# Designing a minibinder against a SocA-like Panacea domain

A tryptophan on a target helix is the landmark of this site, its broad ring offering a surface for nonpolar side chains. The target is a bacterial antitoxin SocA-like Panacea domain-containing protein, and the binder has 70 residues. Every structure and binding outcome here comes from computational prediction, with no laboratory measurement.

Target sequence: MVYDGREIANFILDFCDKKNVRVSNLALQKILYFCHVWSLVKLDQPLIRHQFEAWQFGPVLQYVYREFKDFEKQPITSRAYKLDAQTGQKYKAAYCLDSPTQELLENVVGFYSRLPASYLVDLSHAKGGPWDIVYNHTEKVRPGMKIDNACIRQYYSEANDDYRRFVC

Starting binder: MFIDLLYQIIKAVKKFLKEMKKEDKKKKKSKKSKKKDTDEEKDKKKVKSFKAILKLLKKIFKKEKKKKKK

Predicted complex (target, then binder):
């Protein structure tokens, strides 16, 4: 299934609250990105409907970033909301993850949320990776500077070489 | 699923460290005009970050392998 980024953001925030882990807007954006990365690689399906943009401090979902911009560097204590087009009322973005997606995301979030935000940024800035190719491409300036799922798949799928031998 | 995920994350971190070694070699050849110390400090900090992450990943991975054996 493909989800709205606000739905996945609320899942991440709820999960981290249960673990007593504080999450800033910057960290949230990177955790969202890596959730999307590993869904593409492990489940062969996009997680989030919209494309990430390559910003100075790594991949960002603009509309989710804007939801939490007032927190600046502080931990997020609210949730993302959607607007009902018929009533004009705001409602909390609800999530209903399928079992494989929930299992994957609990593990992905469990690992990445333990890292300092600066480490998350560094991971997203991997040389030759999806962010790096888009952000540092000087020949073309595209509105939105979007990161393609194909580029994510290619970079992260190639990382599944011989390591199993090492840990056995 | 979790141990296989950790394995793939470890591989991704190792790939980055390998690419950073290539970039250092390339930078030495082509750059004369920029202040060397500032750029090298940024690269050193990134390499340190990735090495710290790799150490943490290996520790978690070994712990998860232990659980599965038991």
């Amino acid at each position: 299934m493909v989800y709205d980024g606000r739905e996945i953001a609320n899942f991440i925030l709820d999960f981290c609250d249960k673990k007593n882990v504080r999450v800033s807007n910057l960290a949230l954006q990177k955790i969202l990105y890596f959730c999307h990365v590993w869904s593409l690689v492990k489940l062969d399906q996009p997680l989030i409907r919209h494309q990430f943009e390559a910003w100075q401090f790594g991949p960002v979902l603009q509309y989710v970033y804007r939801e939490f911009k007032d927190f600046e560097k502080q931990p997020i204590t609210s949730r993302a909301y959607k607007l009902d087009a018929q009533t004009g009322q705001k409602y909390k973005a609800a999530y209903c993850l399928d079992s494989p997606t929930q299992e994957l995301l609990e593990n992905v979030v469990g690992f990445y949320s333990r890292l300092p935000a600066s480490y998350l940024v560094d991971l997203s800035h991997a040389k030759g990776g999806p962010w790096d190719i888009v952000y540092n491409h000087t020949e073309k300036v595209r509105p939105g500077m979007k990161i393609d799922n194909a580029c994510i798949r290619q970079y992260y799928s190639e990382a599944n070489d011989d390591y199993r031998r090492f840990v056995c | 699923m979790f141990i296989d995920l950790l394995y793939q994350i470890i591989k991704a971190v190792k790939k980055f460290l390998k690419e950073m070694k290539k970039e250092d070699k390339k930078k030495k050849k082509s750059k004369k005009s920029k202040k060397k110390d500032t750029d090298e400090e940024k690269d050193k900090k990134k390499v340190k970050s990735f090495k710290a992450i790799l150490k943490l990943l290996k520790k978690i991975f070994k712990k998860e392998k232990k659980k599965k054996k038991k």

The binder's first helix lies against target W38 and reaches Y155 and E158. Its second helix meets target F111, Y119, D122 and L123. Each trial makes substitutions in the baseline, meaning the best binder so far.

## Trial 1: M1S

M1S makes predicted binding much stronger. The terminal methionine rests on target E103 and L104, whereas serine has no lasting partner. The binder shifts, bringing its I3, D4 and Y7 against target Y163, K42 and D161, respectively, while some other contacts lapse. Removing the long side chain may let the helix settle better. This becomes the baseline.

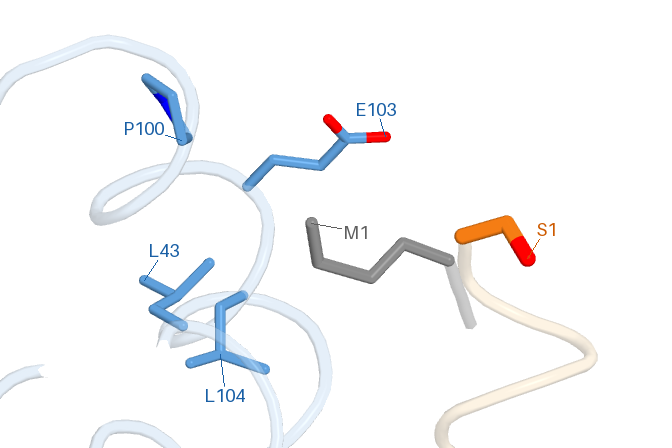
M1S near target E103 and L104, with the old side chain gray, the new one orange and target residues blue. Here and below, any dashes link polar atoms that lie close in one sampled model; the text counts only contacts that most of the models share.

## Trial 2: F2H/Y7L/K15Y/K46P

Were the binder to take on F2H/Y7L/K15Y/K46P, the predicted result would be a large loss of binding. No reliable pose emerges. Binder K15 and K46 form salt bridges with target E158 and D122, which neither replacement can make, and proline may also disrupt the second helix.

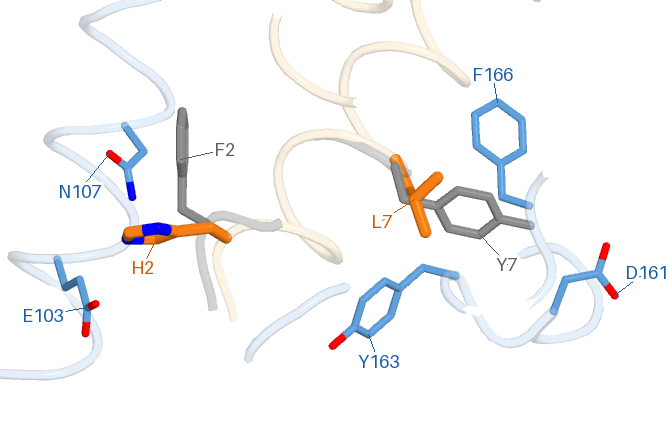
Y7L and F2H, overlaid on the earlier pose, near target N107, Y163 and F166.

## Trial 3: Q8L/K15R/F16I/S49G

If the binder takes on Q8L/K15R/F16I/S49G, its predicted engagement is enhanced. In the first helix, L8 keeps glutamine's contact with target W38 and adds K42 and N160, plausibly because leucine suits the ring and lysine's hydrocarbon stem. Binder R15 preserves the backbone hydrogen bond to target Y155 and the E158 salt bridge. Binder I16 stays on target L123 and A126, while G49 gives up a hydrogen bond to target Y119. The credit cannot be divided, and all four enter the baseline.

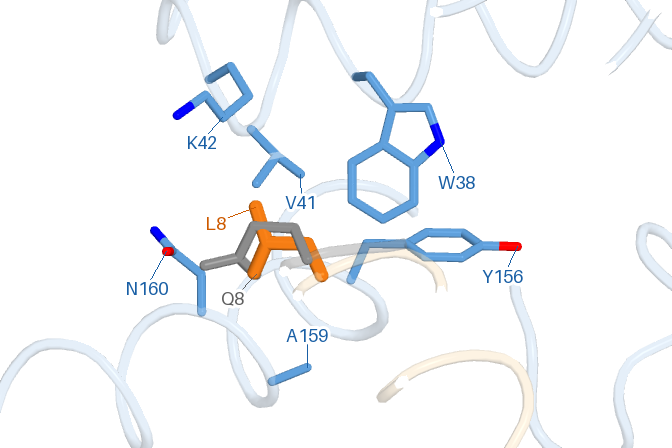
Q8L beside target W38, K42 and N160.

## Trial 4: L5N/K11G/F50I/L57I

Predicted affinity following L5N/K11G/F50I/L57I turns out much lower. Binder L5 nestles among target W38, L104, N107 and V108. Asparagine retains only N107 of these, and its new hydrogen bond to target K42 may be poor compensation. Binder I50 also loses target D122, and G11 only grazes target A159.

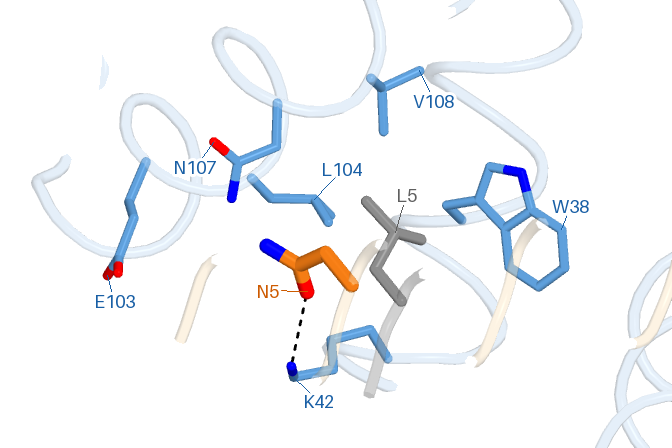
L5N among target W38, K42, L104, N107 and V108.

## Trial 5: F2L/L5R/I53T/L57H

With F2L/L5R/I53T/L57H, the binder is predicted to hold the target far more loosely, and cannot be placed with confidence. Arginine brings charge to a largely nonpolar patch. Binder positions 53 and 57, previously against target L115, Y119, L123 and F111, also become more polar, so both helices may suffer.

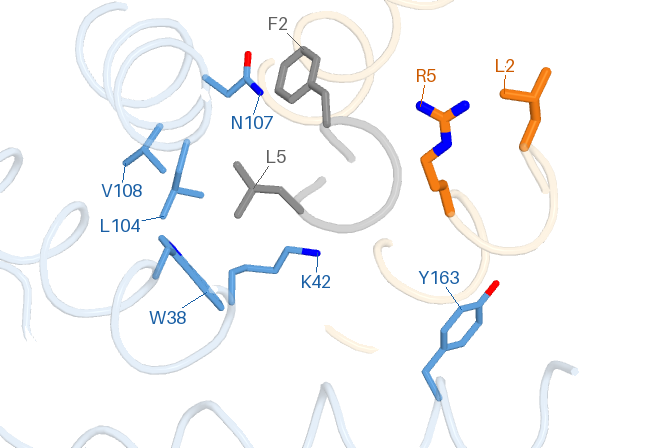
L5R and F2L, overlaid on the earlier pose, near target W38, L104 and N107.

## Trial 6: D4E/L5A/I9M/F50W

D4E/L5A/I9M/F50W makes predicted binding much weaker, leaving the pose uncertain. Binder positions 5, 9 and 50 remain hydrophobic, so shape may matter too. Alanine could leave a gap beside target W38, and tryptophan could crowd target D122 and L123.

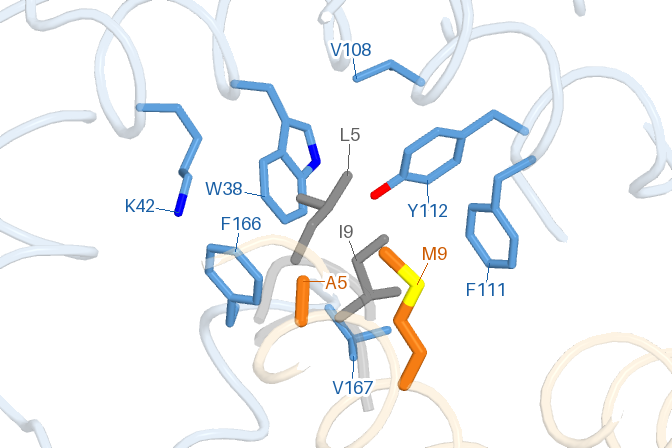
I9M and L5A near target W38, V108, F111 and Y112.

## Trial 7: F2H

Were the binder to take on F2H alone, we would expect essentially no change in binding. Histidine lies against target N107 as phenylalanine does, which suggests that trial 2's loss owes more to its other substitutions. Binder R15 loses its salt bridge to target E158 at no apparent cost. The baseline keeps F2.

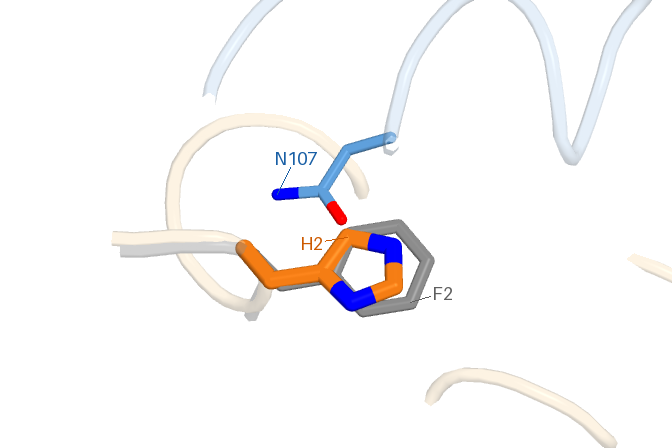
F2H beside target N107.

## Trial 8: L8F/K11F/R15L/E19Q

If the binder takes on L8F/K11F/R15L/E19Q, its predicted engagement is severely impaired, with no dependable pose. The new rings may be too bulky where binder L8 meets target W38 and binder K11 meets target A159. Leucine at 15 also removes the long, charged side chain beside target Y155 and E158.

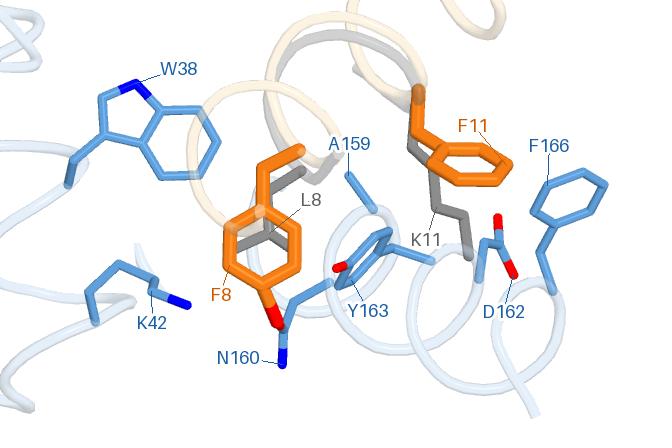
L8F and K11F near target W38, K42, A159 and N160.

## Trial 9: S1T/I16Q/I53R/L56K

Predicted affinity following S1T/I16Q/I53R/L56K falls sharply, and the pose shifts. Binder Q16 hydrogen-bonds to the backbone of target D122 and L123, and binder R53 to that of target R114. However, position 53 leaves target Y119 and L123, and position 56 leaves target F111. The added hydrogen bonds may not repay the lost hydrophobic packing.

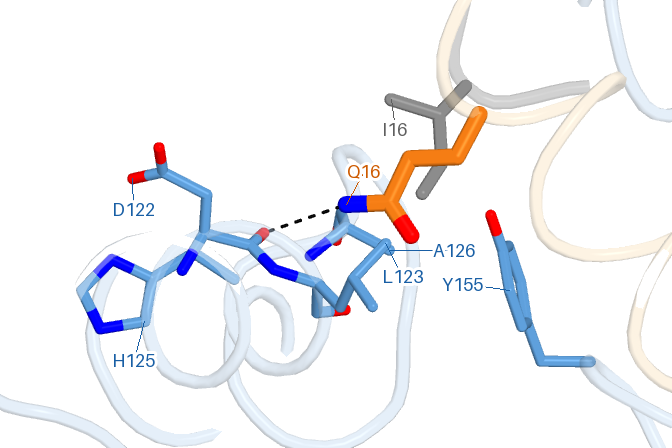
I16Q beside target D122, L123 and A126.

## Trial 10: S1Y/F2N/L5T/K46H

With S1Y/F2N/L5T/K46H, the modelled grip is far looser. Binder N2 hydrogen-bonds to target E103 and N107, and binder H46 to target D122. Yet threonine at 5 loses target W38, L104 and V108, just as asparagine does, again suggesting that this patch prefers leucine.

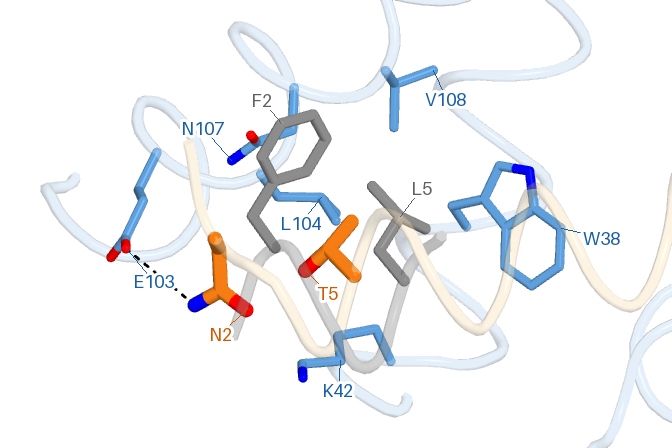
L5T and F2N near target W38, E103, L104 and N107.

## Trial 11: Y7K/I16L/L57A/I60A

Y7K/I16L/L57A/I60A makes predicted binding about the same. Binder position 7 has no stable partner before or after, and L16 keeps target L123 and A126. Binder A57 still touches target F111. Positions 56 and 60 lose that ring, but binder L6 gains it, perhaps compensating. The baseline stands.

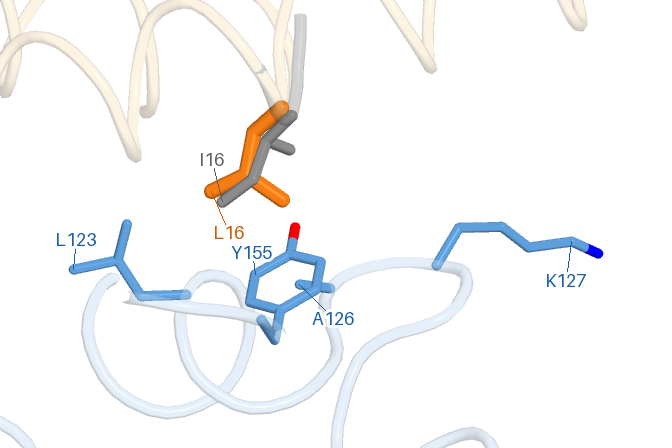
I16L beside target L123 and A126.

## Trial 12: I9M/R15Y/F50N/L57Y

Were the binder to take on I9M/R15Y/F50N/L57Y, a large loss of binding would be expected. The pose is unresolved. Flexible methionine may fit less well than binder I9 among target W38, F111 and Y112, and asparagine at 50 removes the ring covering target L123. Neither explanation is tested alone.

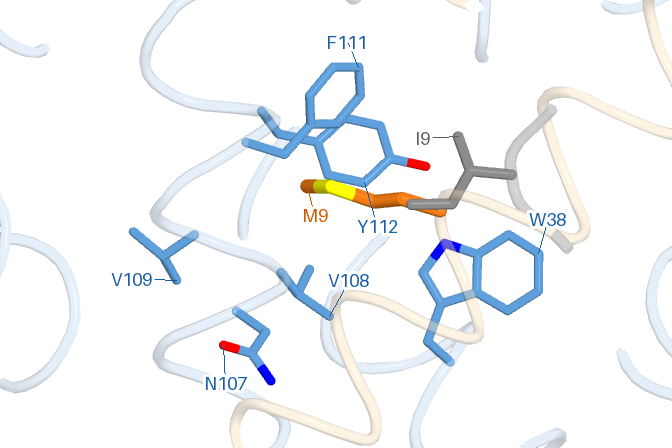
I9M, overlaid on the earlier pose, near target W38, F111 and Y112.

## Trial 13: L5Y/Y7E/R15E/K46E

If the binder takes on L5Y/Y7E/R15E/K46E, its predicted engagement is greatly impaired. It docks differently, with Y5 among target F34, L123, Y155 and Y156, and E46 paired with target R114. Glutamates at 15 and 46 would face target E158 and D122 in the old pose, so repulsion may contribute to the move.

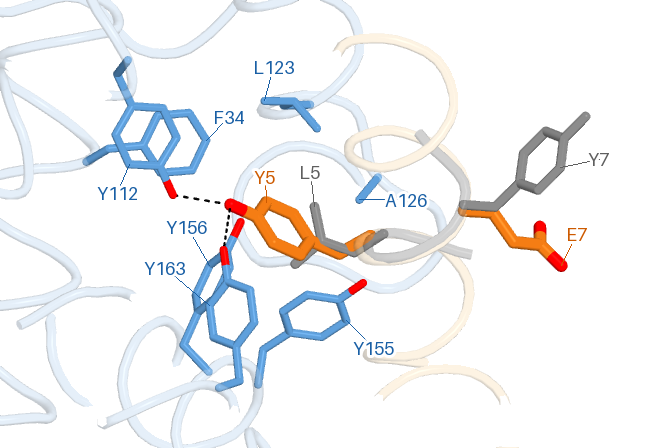
L5Y and Y7E, with the old binder overlaid on the new pose, near target F34, Y112, Y155 and Y156.

## Trial 14: D4N/R15H/I16E/K46E

Predicted affinity following D4N/R15H/I16E/K46E is much lower, and no trustworthy pose is found. Glutamate at 46 would again face target D122. Glutamate at 16 would put charge against target L123 and A126, another likely penalty.

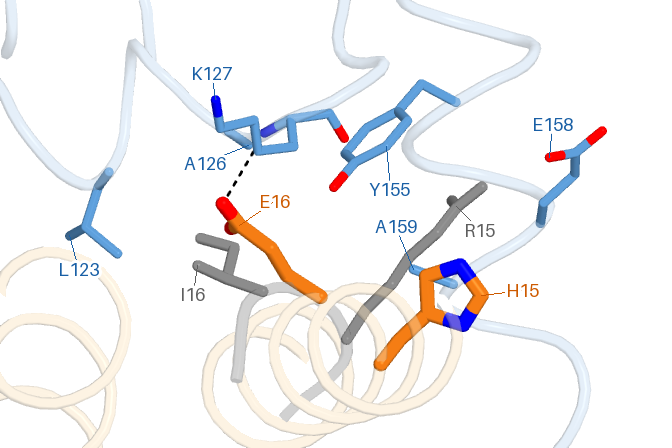
I16E and R15H near target L123, A126, Y155 and E158.

## Trial 15: I53V

With I53V, the binder is predicted to hold about as tightly as the baseline. The shorter side chain loses target L123 but keeps L115 and Y119, which appears sufficient. The baseline retains I53.

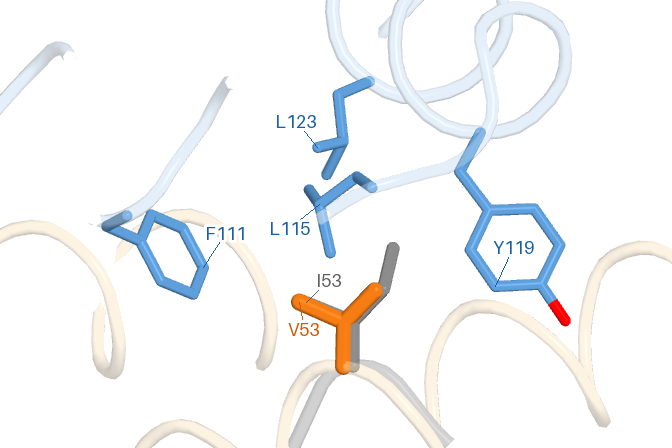
I53V beside target L115, Y119 and L123.

## Trial 16: L5F/I16D/K46L/L57V

L5F/I16D/K46L/L57V makes predicted binding much weaker, with no convincing placement. Phenylalanine may overfill the space beside target W38, while aspartate at 16 brings charge to target L123 and A126. Position 46 also loses its positive charge near target D122.

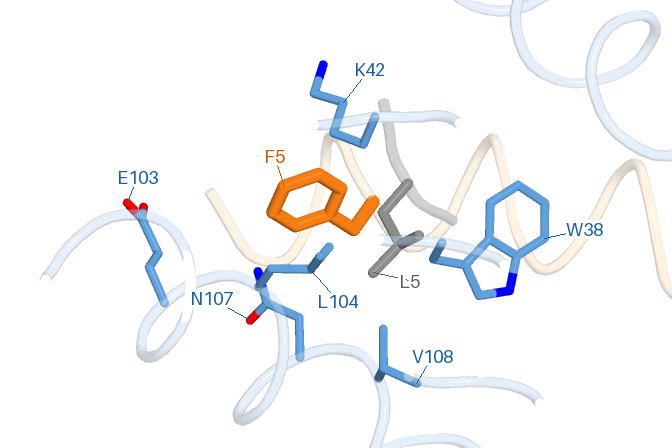
L5F among target W38, L104, N107 and V108.

## Trial 17: K36A

Were the binder to take on K36A, predicted binding would be effectively unchanged. Neither residue at this loop position keeps contact with the target. A new hydrogen bond from binder D4 to target Y163 brings no evident benefit, and the baseline stands.

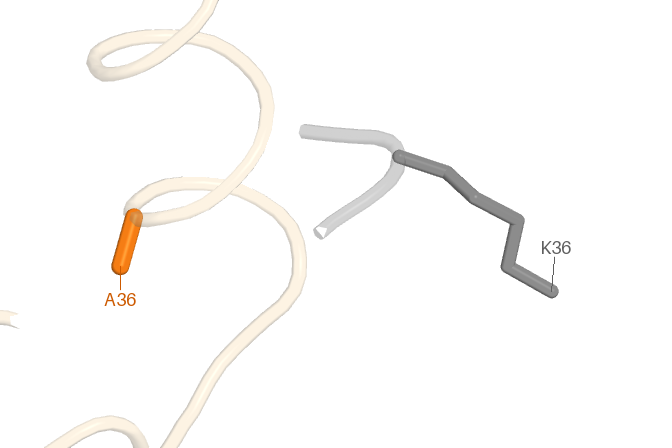
K36A, with the old binder overlaid on the new pose and no target residue close enough to draw.

## The overall best design

The best design comes from trial 3 and carries M1S/Q8L/K15R/F16I/S49G. Its interface is modelled with confidence, and its predicted binding is far stronger than that of the starting binder.

Final binder: SFIDLLYLIIKAVKRILKEMKKEDKKKKKSKKSKKKDTDEEKDKKKVKGFKAILKLLKKIFKKEKKKKKK

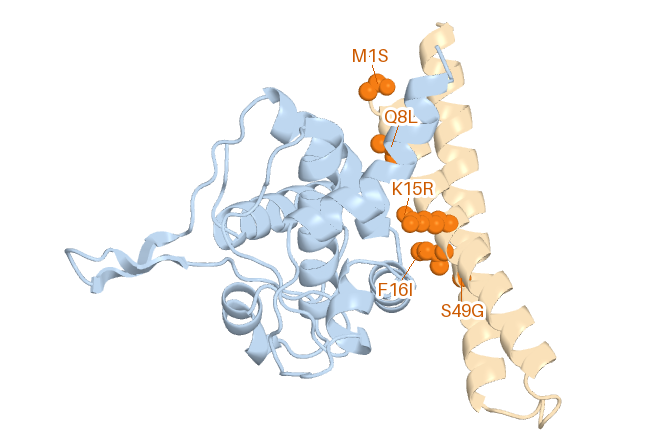
The final complex, with the target pale blue, the binder pale orange and side chains that differ from the start as orange spheres.

## What this target wants

The predictions favor well-fitted aliphatic side chains around target W38, supplied by binder L5, L8 and I9. Every variant replacing L5 fares much worse, although each carries other substitutions. At the binder's N terminus, serine is clearly preferred to methionine.

Around target L123 and Y119, the predictions favor isoleucine or leucine at binder position 16, phenylalanine at 50, and isoleucine or valine at 53. Binder L56, L57 and I60 cover target F111, with some room for smaller residues. Arginine or lysine at 15 suits target Y155 and E158, though the salt bridge itself appears dispensable, and lysine at 46 suits target D122. Positions 2 and 36 tolerate the substitutions tested alone.

The combined substitutions suggest avoiding acidic residues at 15, 16 and 46, aromatic bulk at 5 and 8, and any trade of hydrophobic packing for extra hydrogen bonds.